The target is the bacterial flagellar protein FliJ.

Target sequence: MTRTQRTRAARLERIIEYRRRLTEQAQQRLAEESHAVSVAEEALDRLQQRQRELAQNLERLARAVADPAVLETGDLYQRWMAQQVSEQARTLELARRREEAARDTLLFQQREKRKLEKVQERWQAESSREVRRQESLLLDEIALSRYHQNRQQEGASQ

Starting binder sequence: SKKKKEVKKALKELKDLFLAFSKEIAKEEDEKKKKKKDDDDDDEEPKEKQKKLAKKILKKTDKVNELIEELLEELEEEEEEEEEEEEE

Here is the predicted structure of the unmutated complex.
């Protein structure tokens, strides 16, 4: 391997390592955003469950006790909770958009890293061919040296 | 009964919390109109106050739900006792 080939290979390896770190960062970011989506989904589910439970019990109470205050509070509760559910649904939508962007970033980083890995594979194949050529030349030199040595030793006994 | 009074008190407290939340929303809208700044993306100002009220409301609704279930159980038990007495 020549000095130029060693320098080129070292530079490419540093760039691939940089891309590996970017891919790992994108993987971590996706995991964080996926967790945020799960948290937002659970929060929305809990709000919707609370909405159903209280609304059901207020309806039962209104049937059992004829009191206008129960109907008024029920209306206020339903309006307030609908607003909270709508706000949480927006939070979930934003989290899903962030997760999608993180997934796209990961795919981009994986593709960029793979492009460099293909270049590295090509350079390694070139290097392997050069090594095999040098080995063949060395083996030819060894065989020629043994041939001349054997002839000198055998001829001197003739 | 004691349970009816507790339920009515809790409902009044919940109504007062809804009204307080509505006042905070109205105050936020009035402040935005007066300021008329060019940062419509920035609406983080009193979100903490609204979040605290929302948590308080949710906690109170859990308590109200609990009290209503207790009252409904009490009323159902009274109906069952009255039906048993009439069958005698």
């Amino acid at each position: 391997m020549t000095r130029t080939q060693r320098t080129r290979a070292a530079r490419l390896e540093r760039i691939i390592e940089y891309r590996r770190r970017l891919t790992e960062q994108a993987q971590q970011r996706l995991a964080e955003e996926s967790h945020a989506v799960s948290v937002a989904e659970e929060a929305l589910d809990r709000l919707q469950q609370r909405q159903r439970e209280l609304a059901q019990n207020l309806e039962r109470l209104a049937r059992a006790v004829a009191d206008p205050a129960v109907l008024e509070t029920g209306d206020l509760y339903q309006r307030w909770m609908a607003q909270q559910v709508s706000e949480q649904a927006r939070t979930l939508e934003l989290a899903r958009r962030r997760e999608e962007a993180a997934r796209d970033t990961l795919l981009f980083q994986q593709r960029e890293k793979r492009k460099l890995e293909k270049v590295q594979e090509r350079w390694q194949a070139e290097s392997s061919r050069e090594v095999r050529r040098q080995e063949s030349l060395l083996l030819d030199e060894i065989a020629l040296s043994r041939y001349h040595q054997n002839r000198q030793q055998e001829g001197a006994s003739q | 009964s004691k349970k009816k009074k507790e339920v009515k008190k809790a409902l009044k407290e919940l109504k007062d919390l809804f009204l307080a939340f509505s006042k905070e929303i109205a105050k936020e809208e009035d402040e935005k109109k007066k300021k008329k700044k060019d940062d419509d993306d920035d609406d983080e100002e009193p979100k903490e106050k609204q979040k605290k009220l929302a948590k308080k409301i949710l906690k109170k609704t859990d308590k109200v739900n609990e009290l209503i279930e207790e009252l409904l159980e009490e009323l159902e038990e009274e109906e069952e006792e009255e039906e048993e007495e009439e069958e005698e």

All structures and binding outcomes described here are computed, and none has been measured.

## Round 1

Q: The starting binder is the current lead. What happens when it takes V to P at position 7, L to Y at position 14, N to G at position 65 and I to E at position 68?

A: The variant comes out far behind in the prediction, with no reliable placement on the target, and is dropped. In the current lead, N65 hydrogen-bonds to target N57, and I68 rests against target N57, L58 and L61. Binder V7 and L14 only graze FliJ. Proline and glycine tend to weaken helices, and glutamate would bring a charge beside two target leucines, but no single swap can be blamed.

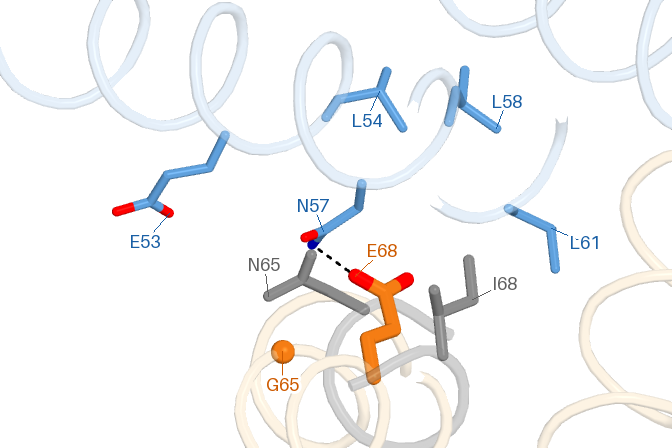
The swaps I to E at position 68 and N to G at position 65 near target E53, L54, N57, L58 and L61, with old side chains gray, new ones orange and target residues blue. These views use one predicted model apiece and draw its polar contacts as dashes; only those that persist from model to model count as bonds in the text.

## Round 2

Q: What does N to L at position 65 do alone?

A: It is predicted to impair binding severely, so the current lead stays. Leucine is close to asparagine in size, but its side chain cannot make the hydrogen bond to target N57. No dependable complex emerges, which suggests that this polar contact helps position the binder's second helix.

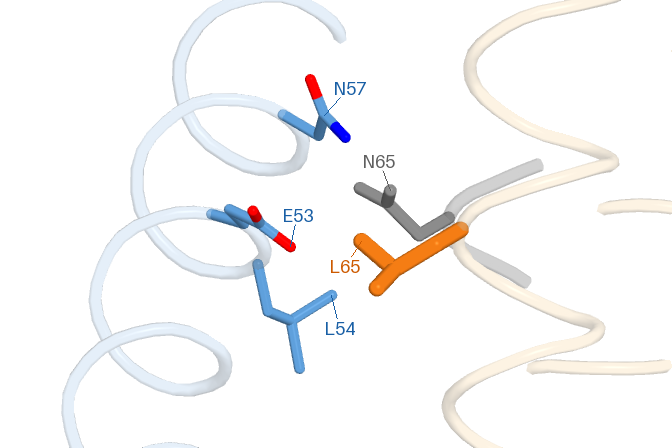
N to L at position 65, beside target E53, L54 and N57.

## Round 3

Q: How does the binder fare with L to H at position 11 and I to V at position 68?

A: The calculation strongly disfavors the pair, and neither swap is kept. Binder L11 lies against target T73, while I68 reaches target N57, L58 and L61. Histidine is more polar than leucine and valine is shorter than isoleucine, so either might loosen the fit, though the variant's placement is too uncertain to show this.

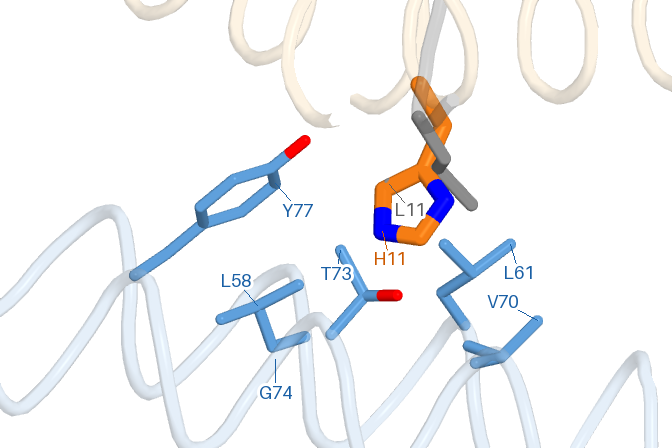
L to H at position 11, among target L58, L61, V70, T73 and Y77.

## Round 4

Q: What follows from F to D at position 21 and I to F at position 25?

A: The swaps are predicted to destabilize the complex greatly and are discarded. Binder F21 presses against target W80, whereas I25 has no consistent partner. The variant cannot be placed with confidence. A plausible cause is that a small, charged aspartate is a poor substitute for an aromatic ring beside tryptophan, although the two swaps are not separated here.

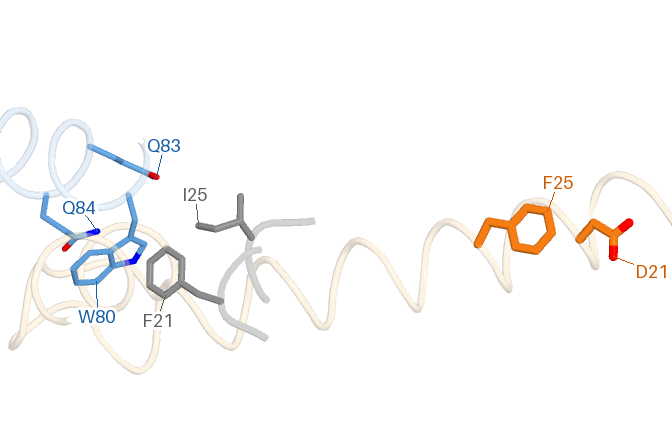
F to D at position 21 and I to F at position 25, overlaid on the earlier design's pose near target W80, Q83 and Q84.

## Round 5

Q: What is the effect of L to T at position 11, F to N at position 18, A to Q at position 54 and L to A at position 71?

A: This set falls far behind in the prediction and is set aside, with no trustworthy bound arrangement. In the current lead, F18 contacts target L76, Y77 and W80, A54 also meets W80, L11 meets target T73, and L71 brushes target L61. Each swap shrinks a nonpolar side chain or makes it polar, so lost hydrophobic contact is a likely shared explanation.

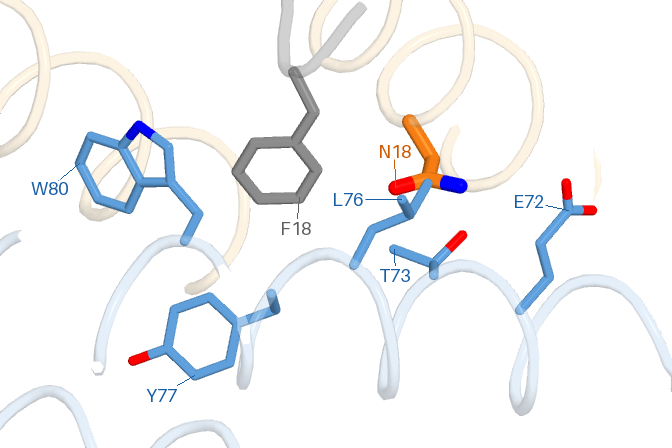
F to N at position 18, overlaid on the earlier design's pose near target T73, L76, Y77 and W80.

## Round 6

Q: How does A to D at position 54 compare with the current lead?

A: It is disfavored by the calculation, and alanine stays. Binder A54 sits against target W80, but D54 makes only glancing contact, and the binder adopts a different pose. A carboxylate is costly to remove from water, which probably makes it less suitable than a methyl group beside this ring.

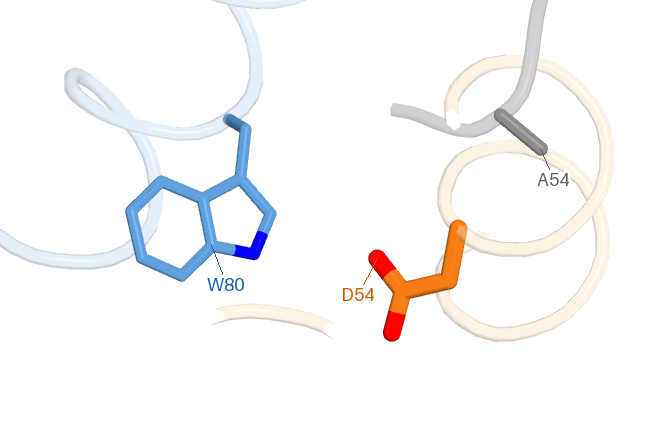
A to D at position 54 beside target W80, with the old binder overlaid on the new pose.

## Round 7

Q: What happens with I to R at position 25 and E to A at position 80?

A: The pair is predicted to improve binding, and the variant becomes the current lead. Where binder I25 has no lasting contact, the long, positively charged R25 forms a salt bridge with target E87. Binder position 80 has no regular partner before or after. The new bridge is the likelier explanation, but neither swap is tested alone.

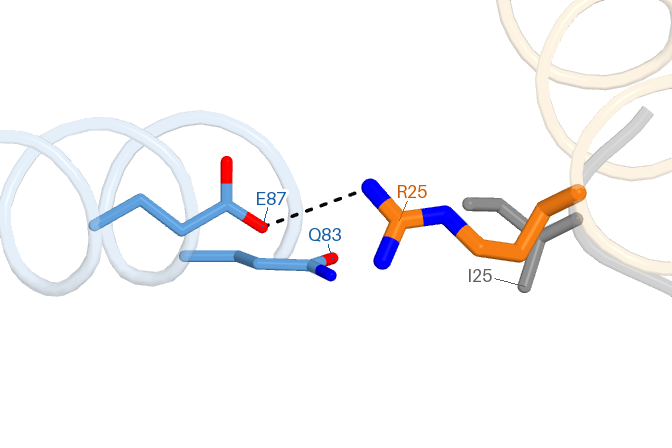
I to R at position 25, with target Q83 and E87.

## Round 8

Q: What comes of L to F at position 11, F to T at position 21, L to R at position 71 and E to D at position 76?

A: Predicted binding is greatly impaired, so the current lead is unchanged. Its L11 nestles against target V70 and T73, and its F21 against target W80. Binder L71 and E76 only skim target L61 and R60, respectively. Crowding at position 11 or loss of the ring at position 21 could be responsible, but there is no convincing model of the new contacts.

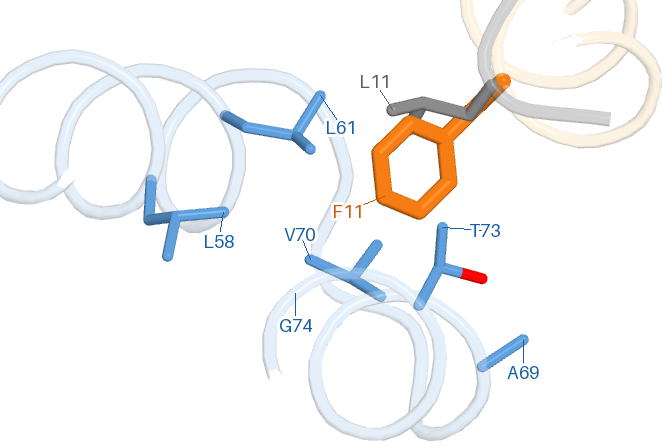
L to F at position 11, among target L58, L61, A69, V70 and T73.

## Round 9

Q: What does K to F at position 8 do?

A: It comes out ahead in the prediction and joins the current lead. Binder K8 forms a salt bridge with target D67, while F8 lies against target V65, D67, A69 and V70, where a loop meets a helix. Binder I68 also gains contact with target L58. Covering this largely nonpolar patch appears to be worth more than the charge pair.

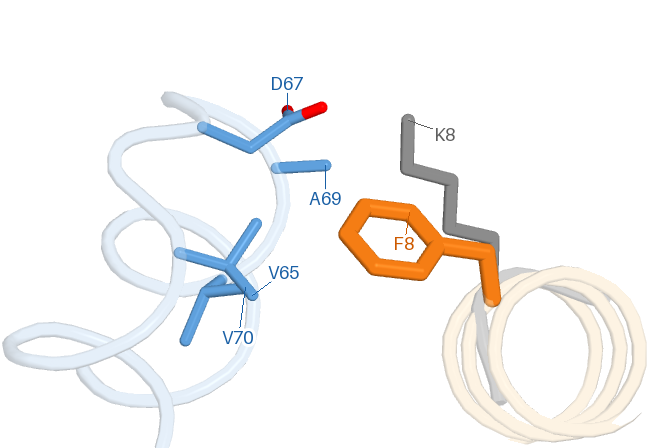
K to F at position 8, with target V65, D67, A69 and V70.

## Round 10

Q: How do F to Y at position 8 and L to R at position 11 fare together?

A: They are heavily disfavored by the calculation, and both are dropped. Binder F8 covers the patch around target V65 and V70, and L11 touches target T73. Tyrosine adds only a hydroxyl, whereas arginine adds length and charge in mostly nonpolar surroundings. That makes arginine the stronger suspect, but the variant's placement is unresolved and either swap may contribute.

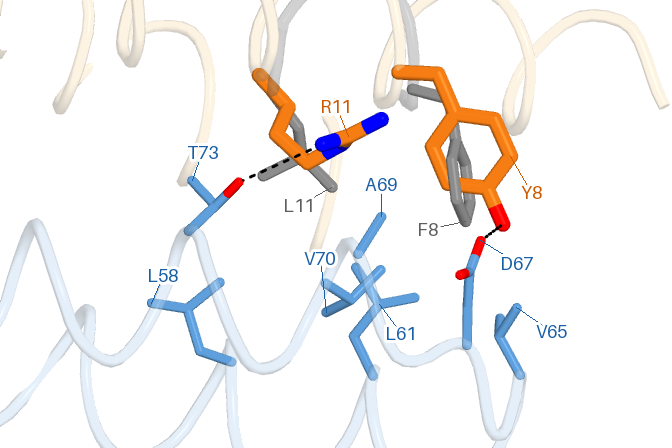
L to R at position 11 and F to Y at position 8, near target L58, L61, V65, D67, V70 and T73.

## Round 11

Q: What is the result of V to N at position 64 and L to A at position 75?

A: A large destabilization of the complex is predicted, with no reliable pose, and the current lead holds. Binder V64 has only light contact with target L54, as does L75 with target A64 and V65. These faint contacts do not explain so large a loss. The swaps might also disturb the binder's own helices.

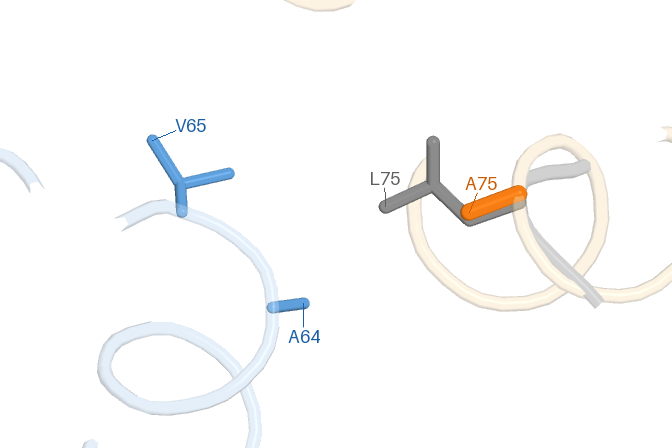
L to A at position 75, beside target A64 and V65.

## Round 12

Q: What happens with F to L at position 18, L to D at position 58, V to I at position 64 and L to R at position 75?

A: The calculation favors this combination, and all four swaps enter the current lead. Binder L18 keeps the contacts that phenylalanine makes with target L76, Y77 and W80. Binder D58 gives up leucine's contacts with target L47 and W80, but stays against target R50 and adds a backbone hydrogen bond to it. The larger I64 settles against target L54, and R75 hydrogen-bonds to the backbone of target A64.

Elsewhere, binder L14 gains contact with target T73, binder N65 with target E53, and binder T61 hydrogen-bonds to target R50. Binder E69 loses its hydrogen bond to target N57. Closer packing and new polar contacts may both help, but no one swap can take the credit.

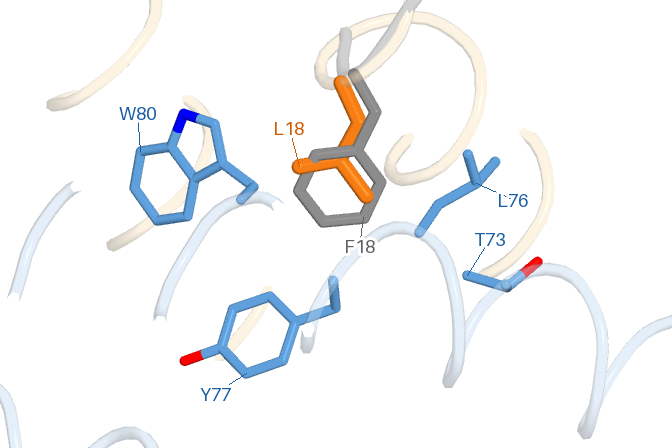
F to L at position 18, with target T73, L76, Y77 and W80.

## Round 13

Q: Where does E to A at position 45 leave the binder?

A: It comes out about level in the prediction, and the current lead keeps E45. Neither side chain makes sustained contact with FliJ, which probably explains why removing the charge matters little.

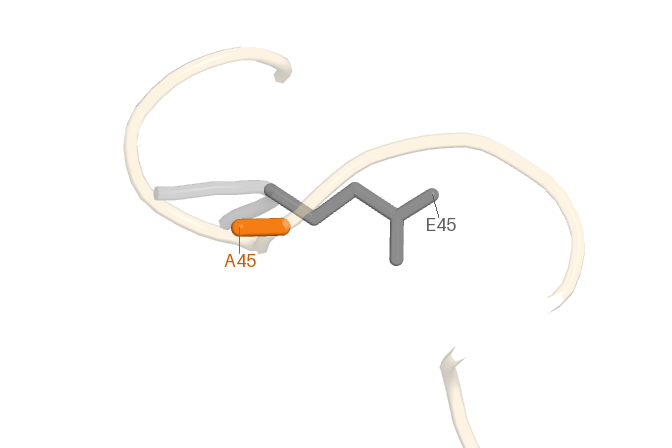
E to A at position 45, with no target residue near enough to be drawn.

## Round 14

Q: What follows from R to F at position 25 and D to W at position 58?

A: Predicted binding is essentially unchanged, and the swaps are not adopted. Binder F25 touches target Q83 in place of the salt bridge to target E87. Binder W58 spreads across target L47, R50, W80 and M81 and keeps the backbone hydrogen bond, but binder T61 loses its hydrogen bond to R50. The added packing may roughly offset the lost polar contacts.

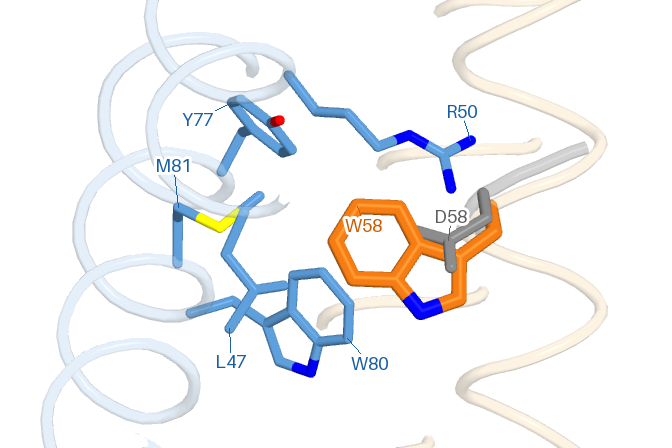
D to W at position 58, among target L47, R50, Y77, W80 and M81.

## Round 15

Q: What is the effect of L to Y at position 11?

A: The variant lands far behind in the prediction, so leucine stays. In the current lead, L11 only lightly touches target L58, L61, V70 and T73, and Y11 presses more closely on them. Binder K15 shifts from target L76 to T73, and binder I57 gains target Y77. However, binder F8 loses target A69, and binder T61 loses target L54. The larger ring seems to improve its own contacts at the expense of the wider fit.

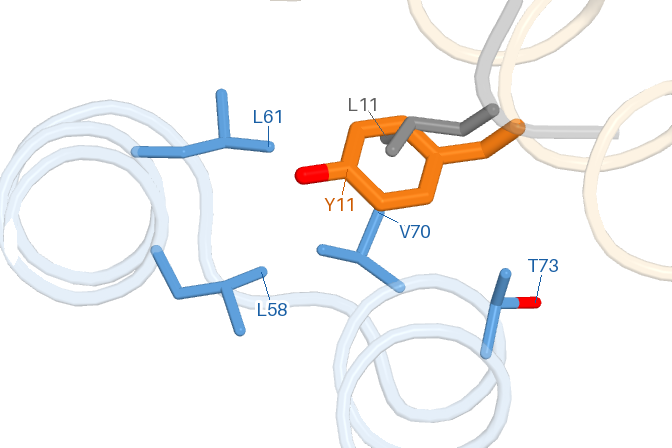
L to Y at position 11, with target L58, L61, V70 and T73.

## The resulting design

The best design is the one from round 12, which also carries the swaps from rounds 7 and 9. It comes out far ahead of the starting binder in the prediction, and its interface is modelled with confidence.

Final binder sequence: SKKKKEVFKALKELKDLLLAFSKERAKEEDEKKKKKKDDDDDDEEPKEKQKKLAKKIDKKTDKINELIEELLEEREEEEAEEEEEEEE

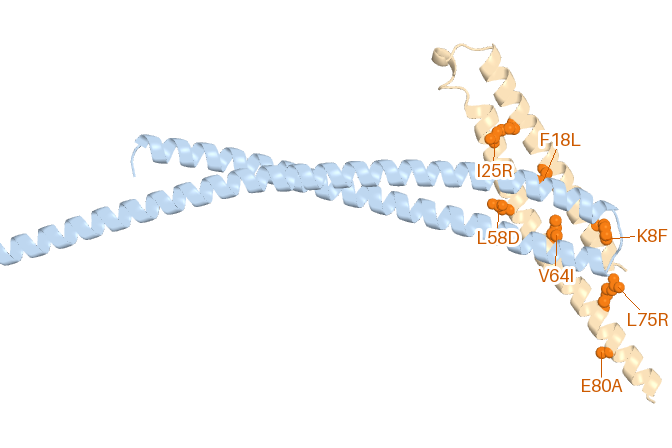
The whole final complex, with the target pale blue, the binder pale orange and side chains that differ from the start as orange spheres.

## What FliJ wants from a binder

The predictions favor a nonpolar face spanning both binder helices. On the first, F8 covers the target patch around V65 and V70, leucine or phenylalanine at position 18 meets target L76, Y77 and W80, and F21 also rests on W80. On the second, I57 meets target W80, I64 meets target L54, and I68 meets target N57 and L61. Leucine is preferred at binder position 11: every variant replacing it falls far behind, although only tyrosine is tested alone.

Polar side chains are favored where they have partners, most clearly binder N65 with target N57. The final model also pairs binder K15 with target E72, R25 with target E87, E69 with target R60 and R75 with the backbone of target A64, while binder D58, T61 and D62 gather around target R50. Binder positions 25 and 58 also tolerate aromatic rings when swapped together.

The predictions argue against tyrosine at position 11, aspartate at position 54 and leucine at position 65. With less certainty, because those swaps come in groups, they also discourage removing the ring at position 21, shrinking or charging I68, and placing proline or glycine within the binder's helices.